# Mutating a nanobody against ribosomal protein bS20

Target, small ribosomal subunit protein bS20: MPSEKSERSSKRKQIRNRSIRSTTRTFIAKARSTIESGDQELASNTVKQAIKSLDKAAKRGVIHSNNAARRKSRLVKKLNSIPQ

Starting nanobody (VHH): EVQLLESGGGEVQPGGSLRLSCAASGFLLWPYYMSWYRQAPGKQREWVSTIDYDDSTDYAESVKGRFTISRDNAKNTLYLQMSSLRAEDTAVYYCAKALLLSSDSPSDPGAYDYWGQGTLVTVKP

The predicted pose of the binder on its target:
Amino acid sequence: MPSEKSERSSKRKQIRNRSIRSTTRTFIAKARSTIESGDQELASNTVKQAIKSLDKAAKRGVIHSNNAARRKSRLVKKLNSIPQ
Amino acid sequence: EVQLLESGGGEVQPGGSLRLSCAASGFLLWPYYMSWYRQAPGKQREWVSTIDYDDSTDYAESVKGRFTISRDNAKNTLYLQMSSLRAEDTAVYYCAKALLLSSDSPSDPGAYDYWGQGTLVTVKP
């Protein structure tokens, strides 16, 4: 059976991973919202934040790398569609 | 339509400097990792440098300390600042846009879906 220290360390990782997943969903939602608003500068900044969060989540194993790649691709395609 | 257009090549003496430009149209440059490659006559295309969306950069060992990759997002343009040029730097230089947003293998030419037509750099003997 894992020690009490080992159990507490595992619980902290679990909480941290849920936080990363929640933060990633928030950044994706913000990026989508700003793209829909048509503000190219704000959308670029929020998409960059979403890409960073997706990469962090994939590196930590919180989401699969293929999932991260798909979500980034979709966001960038939407960003490219904003009229100038 | 996606287009990459290199410019800035020319003849230069050994030890000289050149700045290459790659103007992108039809897509925003910054979300993709972008690379410079070069091809000397009779040789295979060789990776030179890569810049990613977060401005992290990487260089082939043969050019480290002499070449600097950069990007101007407002002009949607990629740059390669070359200094301390040598005869072995003579080549046609190409910019390339990655297929994927991940940087799994920036030194793999198969990772790129668009290439410019190239600009010739000649370093005189």
């Amino acid at each position: 059976m894992p020690s009490e220290k080992s159990e507490r360390s595992s619980k902290r990782k679990q909480i941290r991973n849920r936080s990363i997943r929640s933060t990633t969903r928030t950044f994706i939602a913000k990026a989508r919202s700003t793209i829909e608003s048509g503000d190219q500068e704000l959308a670029s900044n929020t998409v960059k934040q979403a890409i960073k969060s997706l990469d962090k989540a994939a590196k930590r194993g919180v989401i699969h790398s293929n999932n991260a790649a798909r979500r980034k691709s979709r966001l960038v395609k939407k960003l490219n569609s904003i009229p100038q | 339509e996606v287009q990459l257009l290199e410019s800035g090549g020319g003849e230069v003496q050994p030890g000289g400097s050149l700045r290459l430009s790659c103007a992108a149209s039809g897509f925003l440059l910054w979300p993709y990792y972008m690379s410079w490659y070069r091809q000397a006559p009779g040789k295979q295309r060789e990776w030179v440098s890569t810049i990613d969306y977060d401005d992290s950069t990487d260089y082939a060992e043969s050019v480290k300390g002499r070449f600097t990759i950069s990007r101007d997002n407002a002009k949607n343009t990629l740059y390669l600042q070359m200094s301390s040029l040598r005869a072995e730097d003579t080549a046609v230089y190409y910019c390339a846009k990655a297929l994927l947003l991940s940087s799994d293998s920036p030194s793999d030419p198969g990772a790129y879906d668009y290439w410019g037509q190239g600009t010739l750099v000649t370093v005189k003997p």

The site is a helical surface of bS20 where hydrophobic Val47, Ile51, Val76 and Leu79 lie among polar residues and lysines. In the starting model, the binder's CDR1 loop lays Trp30 across target Ser44, Val47, Lys48, Ile51 and Leu79. Binder Leu28 meets target Leu79, while binder Pro31 and Tyr32 rest on target Val76. Both Tyr32 and the Leu28 backbone hydrogen-bond to target Asn80.

From CDR2, Tyr53 lies against target Lys48, Ile51 and Lys52 and hydrogen-bonds to target Asp55. From CDR3, Leu101 contacts target Lys72 and Val76.

All structures and changes in binding described here come from computation, not from measurement. Numbering runs sequentially along each chain and follows no antibody scheme. Mutations are always in the binder, and each mutant is compared with the parent sequence, meaning the best design up to that point.

## CDR1 near target Val76 and Asn80

Leu28 to Met ranks lower than the parent sequence and is not kept. Leucine sits against target Leu79 while its backbone bonds to target Asn80. The methionine mutant cannot be placed reliably, so its contacts are unknown. A branched side chain may steady this stretch of the loop better than a longer, more flexible one.

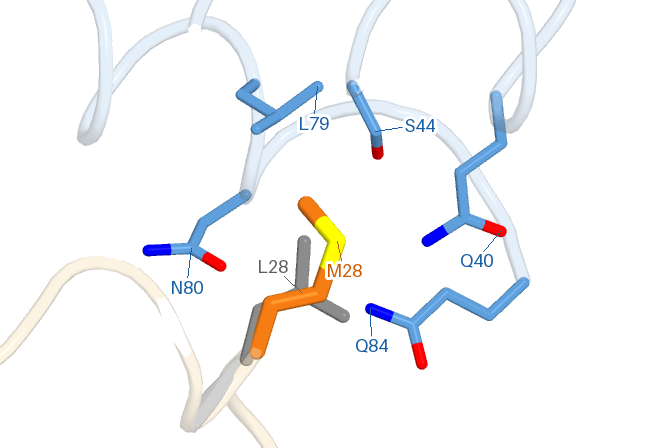
Leu28 to Met near target Gln40, Leu79 and Asn80, with the old side chain in gray, the new one in orange and target residues in blue. The close-ups each come from a single predicted structure, whose polar contacts are dashed; the text goes by what most predictions agree on, which may be fewer bonds.

Tyr32 to Trp is computed to be strongly unfavorable. Tyrosine both covers target Val76 and hydrogen-bonds to target Asn80, whereas the mutant has no dependable binding geometry. Tryptophan is bulkier and lacks the hydroxyl, so it probably cannot do both jobs in the same space.

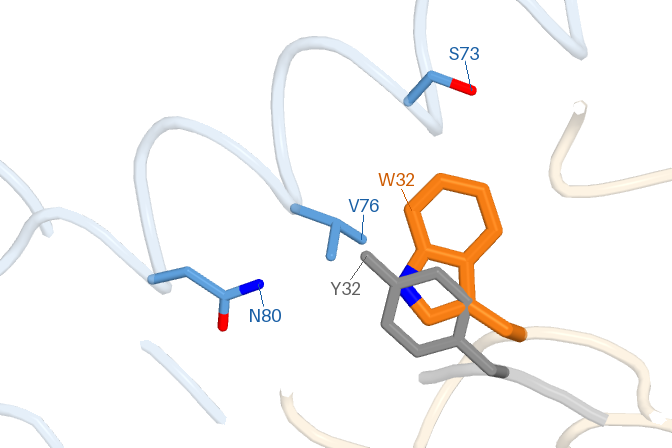
Tyr32 to Trp beside target Ser73, Val76 and Asn80.

With Tyr33 to Arg, the design ranks higher and becomes the parent sequence. Neither side chain keeps a lasting contact with the target, so direct contacts do not explain the gain.

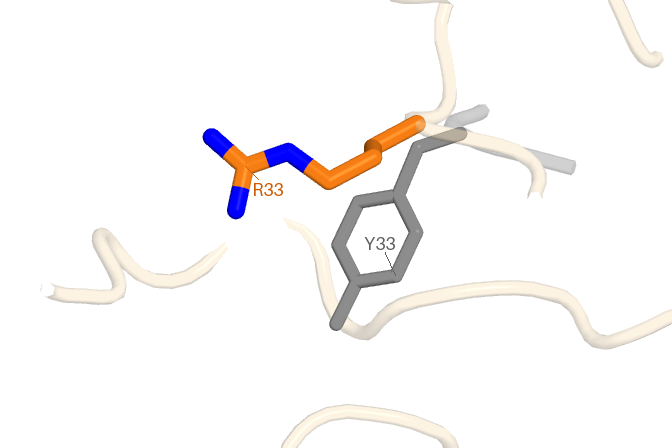
Tyr33 to Arg, with no target residue near enough to draw.

## CDR2 near target Lys48

Asp55 to Gly ranks lower, and the aspartate stays. Binder Asp55 only grazes target Lys48, and glycine loses even that. The cost may reflect a weak charge attraction removed, or the extra backbone freedom that glycine gives a loop.

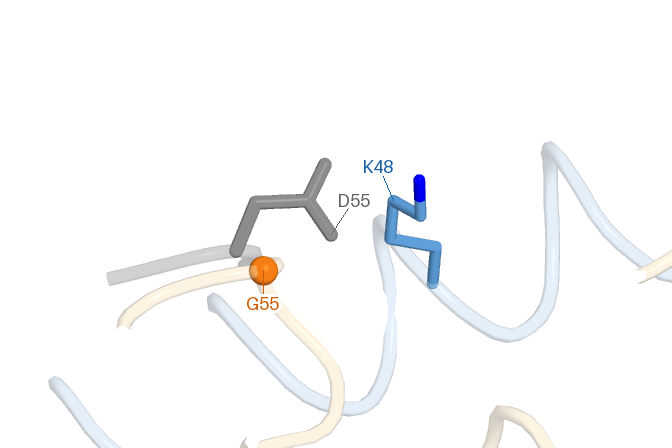
Binder Asp55 to Gly next to target Lys48.

## CDR1 and Leu101 of CDR3

Phe27 to Arg together with Leu101 to Ile ranks far lower. In the current parent sequence, Phe27 brushes target Asn80, and Leu101 now rests on target Ala69. The mutant yields no trustworthy complex. Arginine puts a charge in place of an aromatic ring, and isoleucine branches closer to the backbone than leucine, but their effects cannot be separated.

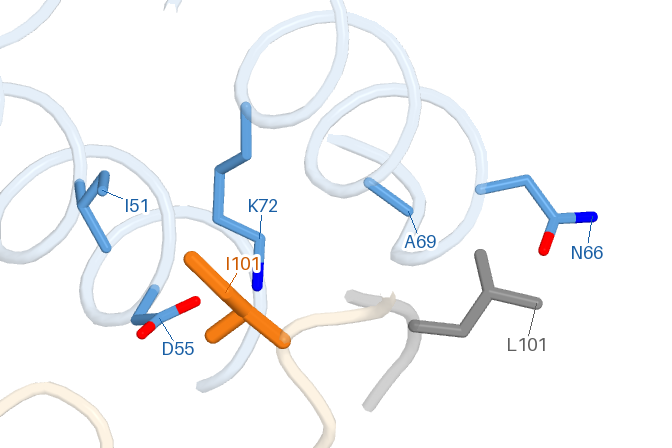
Leu101 to Ile, overlaid on the parent's pose, near target Ile51, Ala69 and Lys72.

Pairing Pro31 to Tyr with Leu101 to Ile is also computed to be strongly unfavorable. Pro31 fits against target Val76 and restrains CDR1, and a large tyrosine might disturb both roles, although this mutant's placement is too uncertain to tell. Both rejected pairs share Ile101, which makes it suspect without isolating it.

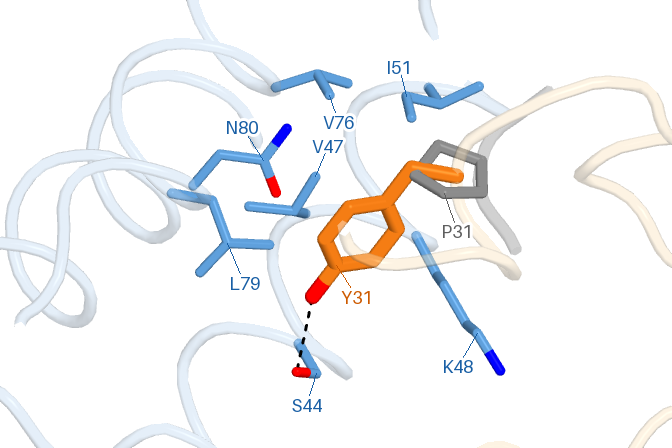
Pro31 to Tyr among target Val47, Ile51, Val76 and Leu79.

## CDR2 near target Lys52

Asp54 to Leu is computed to be favorable and is carried forward. Aspartate makes only glancing contact with target Lys48, whereas leucine settles against target Lys52. An acid might seem the natural partner for these residues, but lysine also has a long hydrocarbon stem. Nonpolar packing along that stem plausibly outweighs a loose charge attraction.

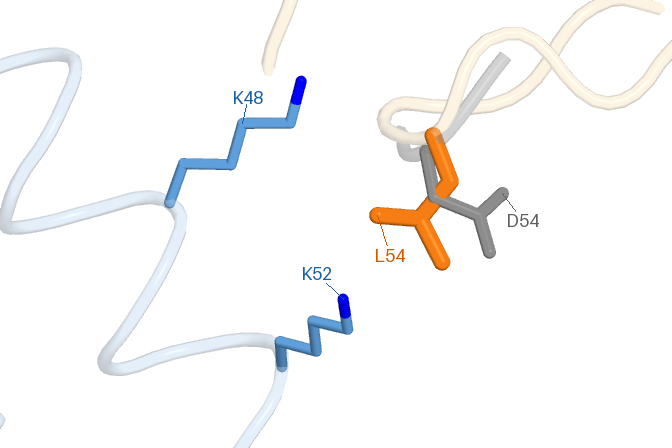
Asp54 to Leu beside target Lys48 and Lys52.

The mutant carrying Asp52 to Ala and Leu101 to Phe ranks lower and is dropped. Binder position 52 has no persistent target contact in either form. Phe101 exchanges leucine's contact with target Ala69 for target Ile51, Lys72, Ser73 and Val76. In CDR1, Leu28 gains target Gln40, Trp30 regains target Ile51, and Tyr32 recovers its hydrogen bond to target Asn80.

However, binder Tyr53 loses its packing against target Lys48 and Lys52. The larger ring may shift the interface at CDR2's expense, or binder Asp52 may support that loop's shape. Added contacts alone do not guarantee a better prediction.

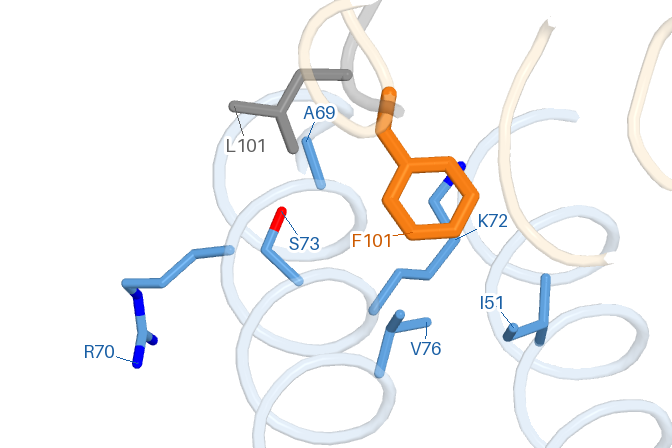
Leu101 to Phe among target Ile51, Ala69, Lys72, Ser73 and Val76.

## The CDR1 aromatics and Leu100 of CDR3

Trp30 to Asp with Leu100 to Trp ranks far below the parent sequence. Trp30 had covered target Ser44, Val47, Lys48 and Leu79, and Leu100 had lain against target Lys72 and Val76. No reliable arrangement emerges for the mutant. A small acid seems poorly suited to replacing a broad nonpolar face, and Trp100 may crowd its site, so either could be responsible.

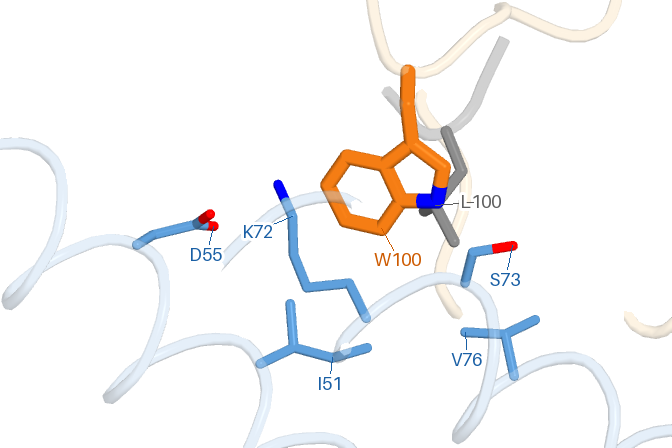
Leu100 to Trp, superimposed on the parent's pose, near target Lys72, Ser73 and Val76.

Combining Tyr32 to Trp with Leu100 to Ser is computed to be highly unfavorable. Both original residues contact target Val76, and the mutant's docking is uncertain. Trp32 was already very costly alone, so this result says little about serine at position 100.

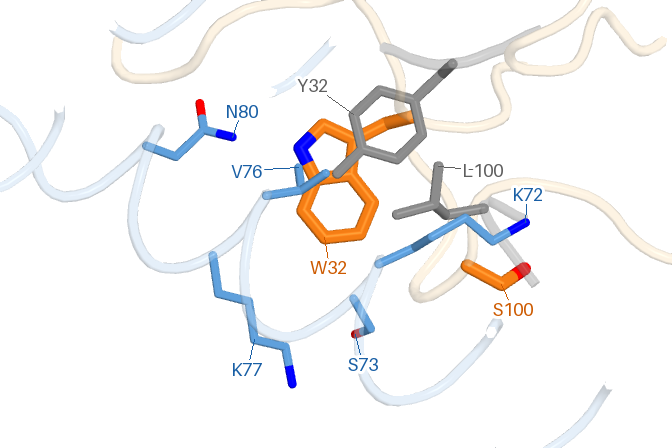
Tyr32 to Trp and Leu100 to Ser around target Lys72, Val76 and Asn80.

## The margins of CDR2 and CDR3

Pro109 to Glu ranks about level with the parent sequence, which is retained. Neither residue at this CDR3 position engages the target consistently, and the added negative charge brings no evident benefit despite the target's many basic residues.

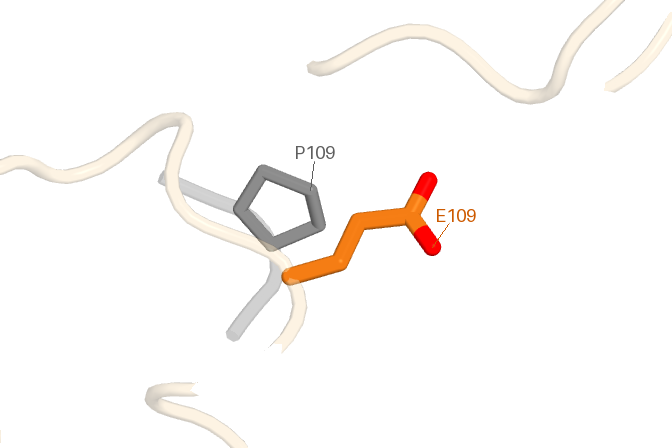
Pro109 to Glu, with no target residue within drawing range.

Ser56 to Thr is computed to be essentially neutral and is not adopted. Both small hydroxyl side chains lack a stable contact with bS20, so the extra methyl group apparently has little to act on.

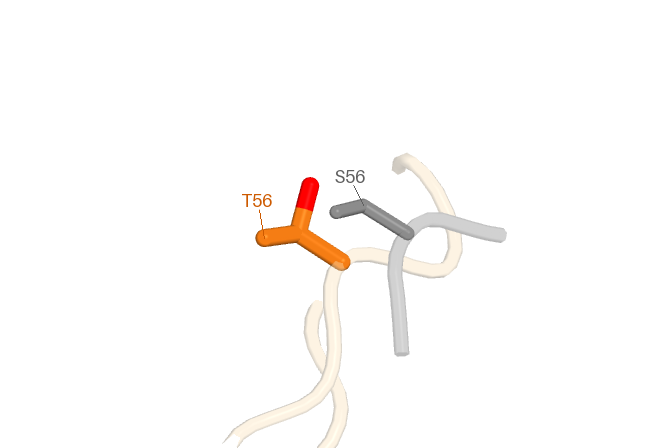
Ser56 to Thr, with no target residue close enough to show.

Asp52 to Thr plus Leu54 to Asp ranks lower. Binder position 52 again makes no sustained contact, while the restored Asp54 gives up leucine's packing on target Lys52. Undoing the earlier gain could account for the drop, though Thr52 may contribute.

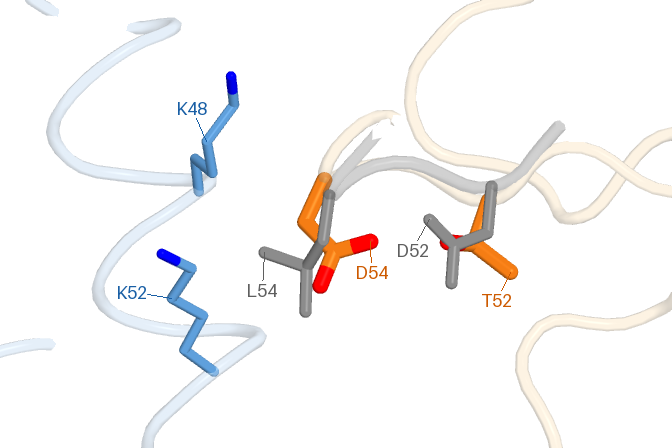
Leu54 to Asp and Asp52 to Thr near target Lys48 and Lys52.

Ser56 to Thr with Leu99 to Asp ranks higher, and both mutations enter the parent sequence. Neither position holds a target contact before or after. Elsewhere, binder Tyr32 regains its hydrogen bond to target Asn80, and binder Leu100 and Leu101 both pick up target Ser73. Since Thr56 alone made little difference, Asp99 is the likelier cause, perhaps by adjusting how CDR3 presents its leucines. A joint effect remains possible.

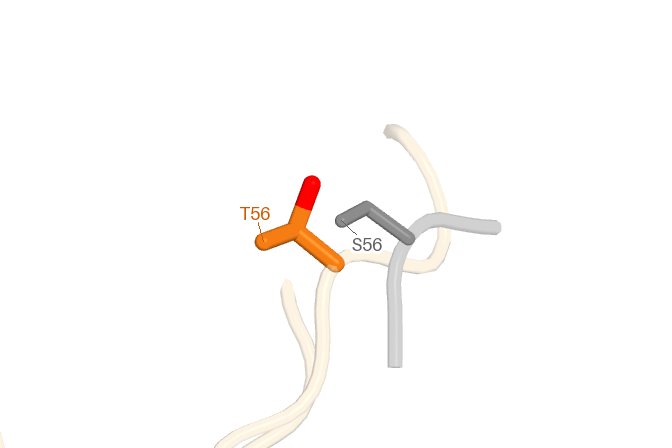
Ser56 to Thr, with the target too distant to draw.

## CDR1 across target Val47, Val76 and Leu79

Trp30 to Thr with Tyr32 to Met is computed to be strongly unfavorable. In the parent sequence, Trp30 spans target Ser44, Val47, Lys48, Ile51 and Leu79, while Tyr32 engages target Val76 and Asn80. The mutant cannot be positioned with confidence. Removing both rings probably sacrifices much of that coverage along with the hydrogen bond, but each mutation's share is unknown.

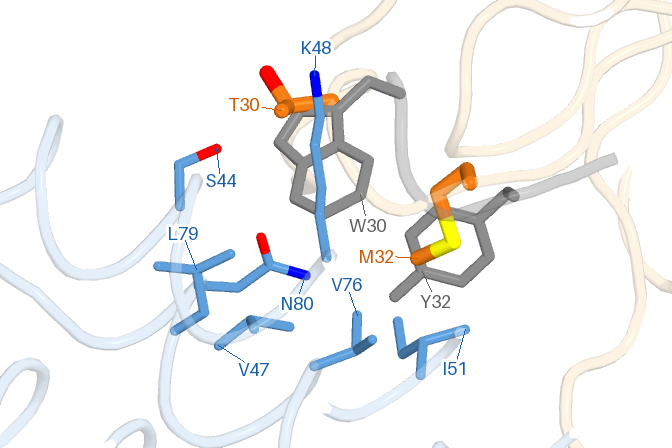
Trp30 to Thr and Tyr32 to Met facing target Val47, Ile51, Val76, Leu79 and Asn80.

## Further along CDR3

Pro106 to Gly leaves the ranking about unchanged, and proline stays. Neither residue maintains contact with the target, and the extra flexibility appears to be tolerated here.

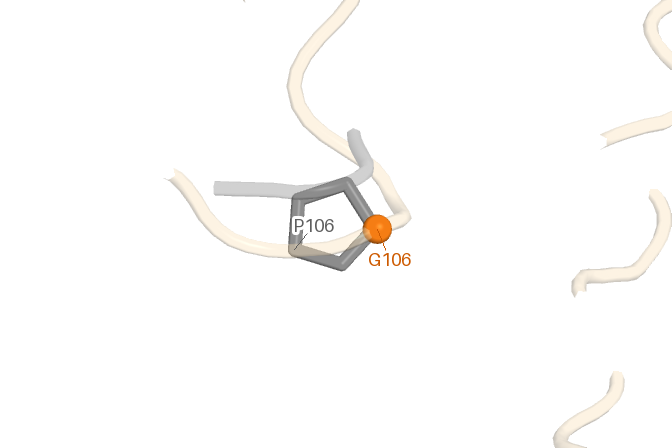
Pro106 to Gly, with no target residue nearby to display.

## The whole interface

The best design carries Tyr33 to Arg, Asp54 to Leu, Ser56 to Thr and Leu99 to Asp. It ranks far higher than the starting nanobody, and its interface is predicted with confidence.

Final sequence: EVQLLESGGGEVQPGGSLRLSCAASGFLLWPYRMSWYRQAPGKQREWVSTIDYLDTTDYAESVKGRFTISRDNAKNTLYLQMSSLRAEDTAVYYCAKADLLSSDSPSDPGAYDYWGQGTLVTVKP

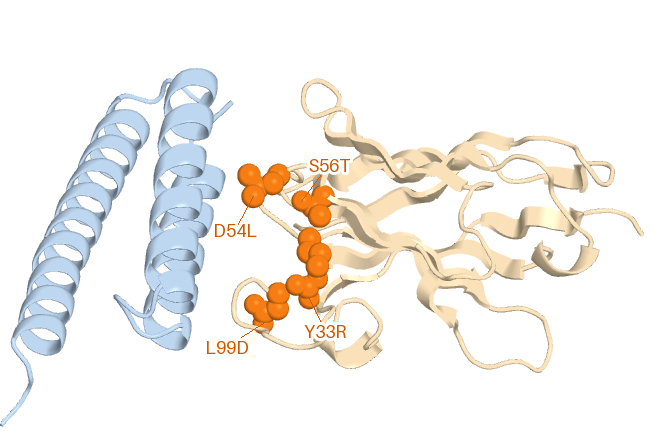
The final complex, with bS20 in pale blue, the nanobody in pale orange and side chains that differ from the start as orange spheres.

The predictions favor a binder that covers the target's Val47, Ile51, Val76 and Leu79 with closely fitting nonpolar groups and hydrogen-bonds to the polar residues beside them. In CDR1, that means leucine at 28, a broad tryptophan ring at 30, compact proline at 31 and a tyrosine at 32 that reaches target Asn80. In CDR2, Tyr53, which is never mutated, bonds to target Asp55, and leucine is preferred to aspartate at 54, against target Lys52. In CDR3, Leu100 covers target Ser73 and Val76, and Leu101 covers target Ala69, Arg70 and Ser73.

Outside the direct contacts, the predictions favor binder Arg33 and, alongside Thr56, Asp99, while the substitutions tried alone at 56, 106 and 109 matter little. They disfavor methionine at 28, tryptophan at 32 and glycine at 55. Every mutant replacing Trp30, Pro31, Leu100 or Leu101 also ranks lower, although always with a second mutation present. The computed gains come from keeping these central side chains and adjusting the residues next to them.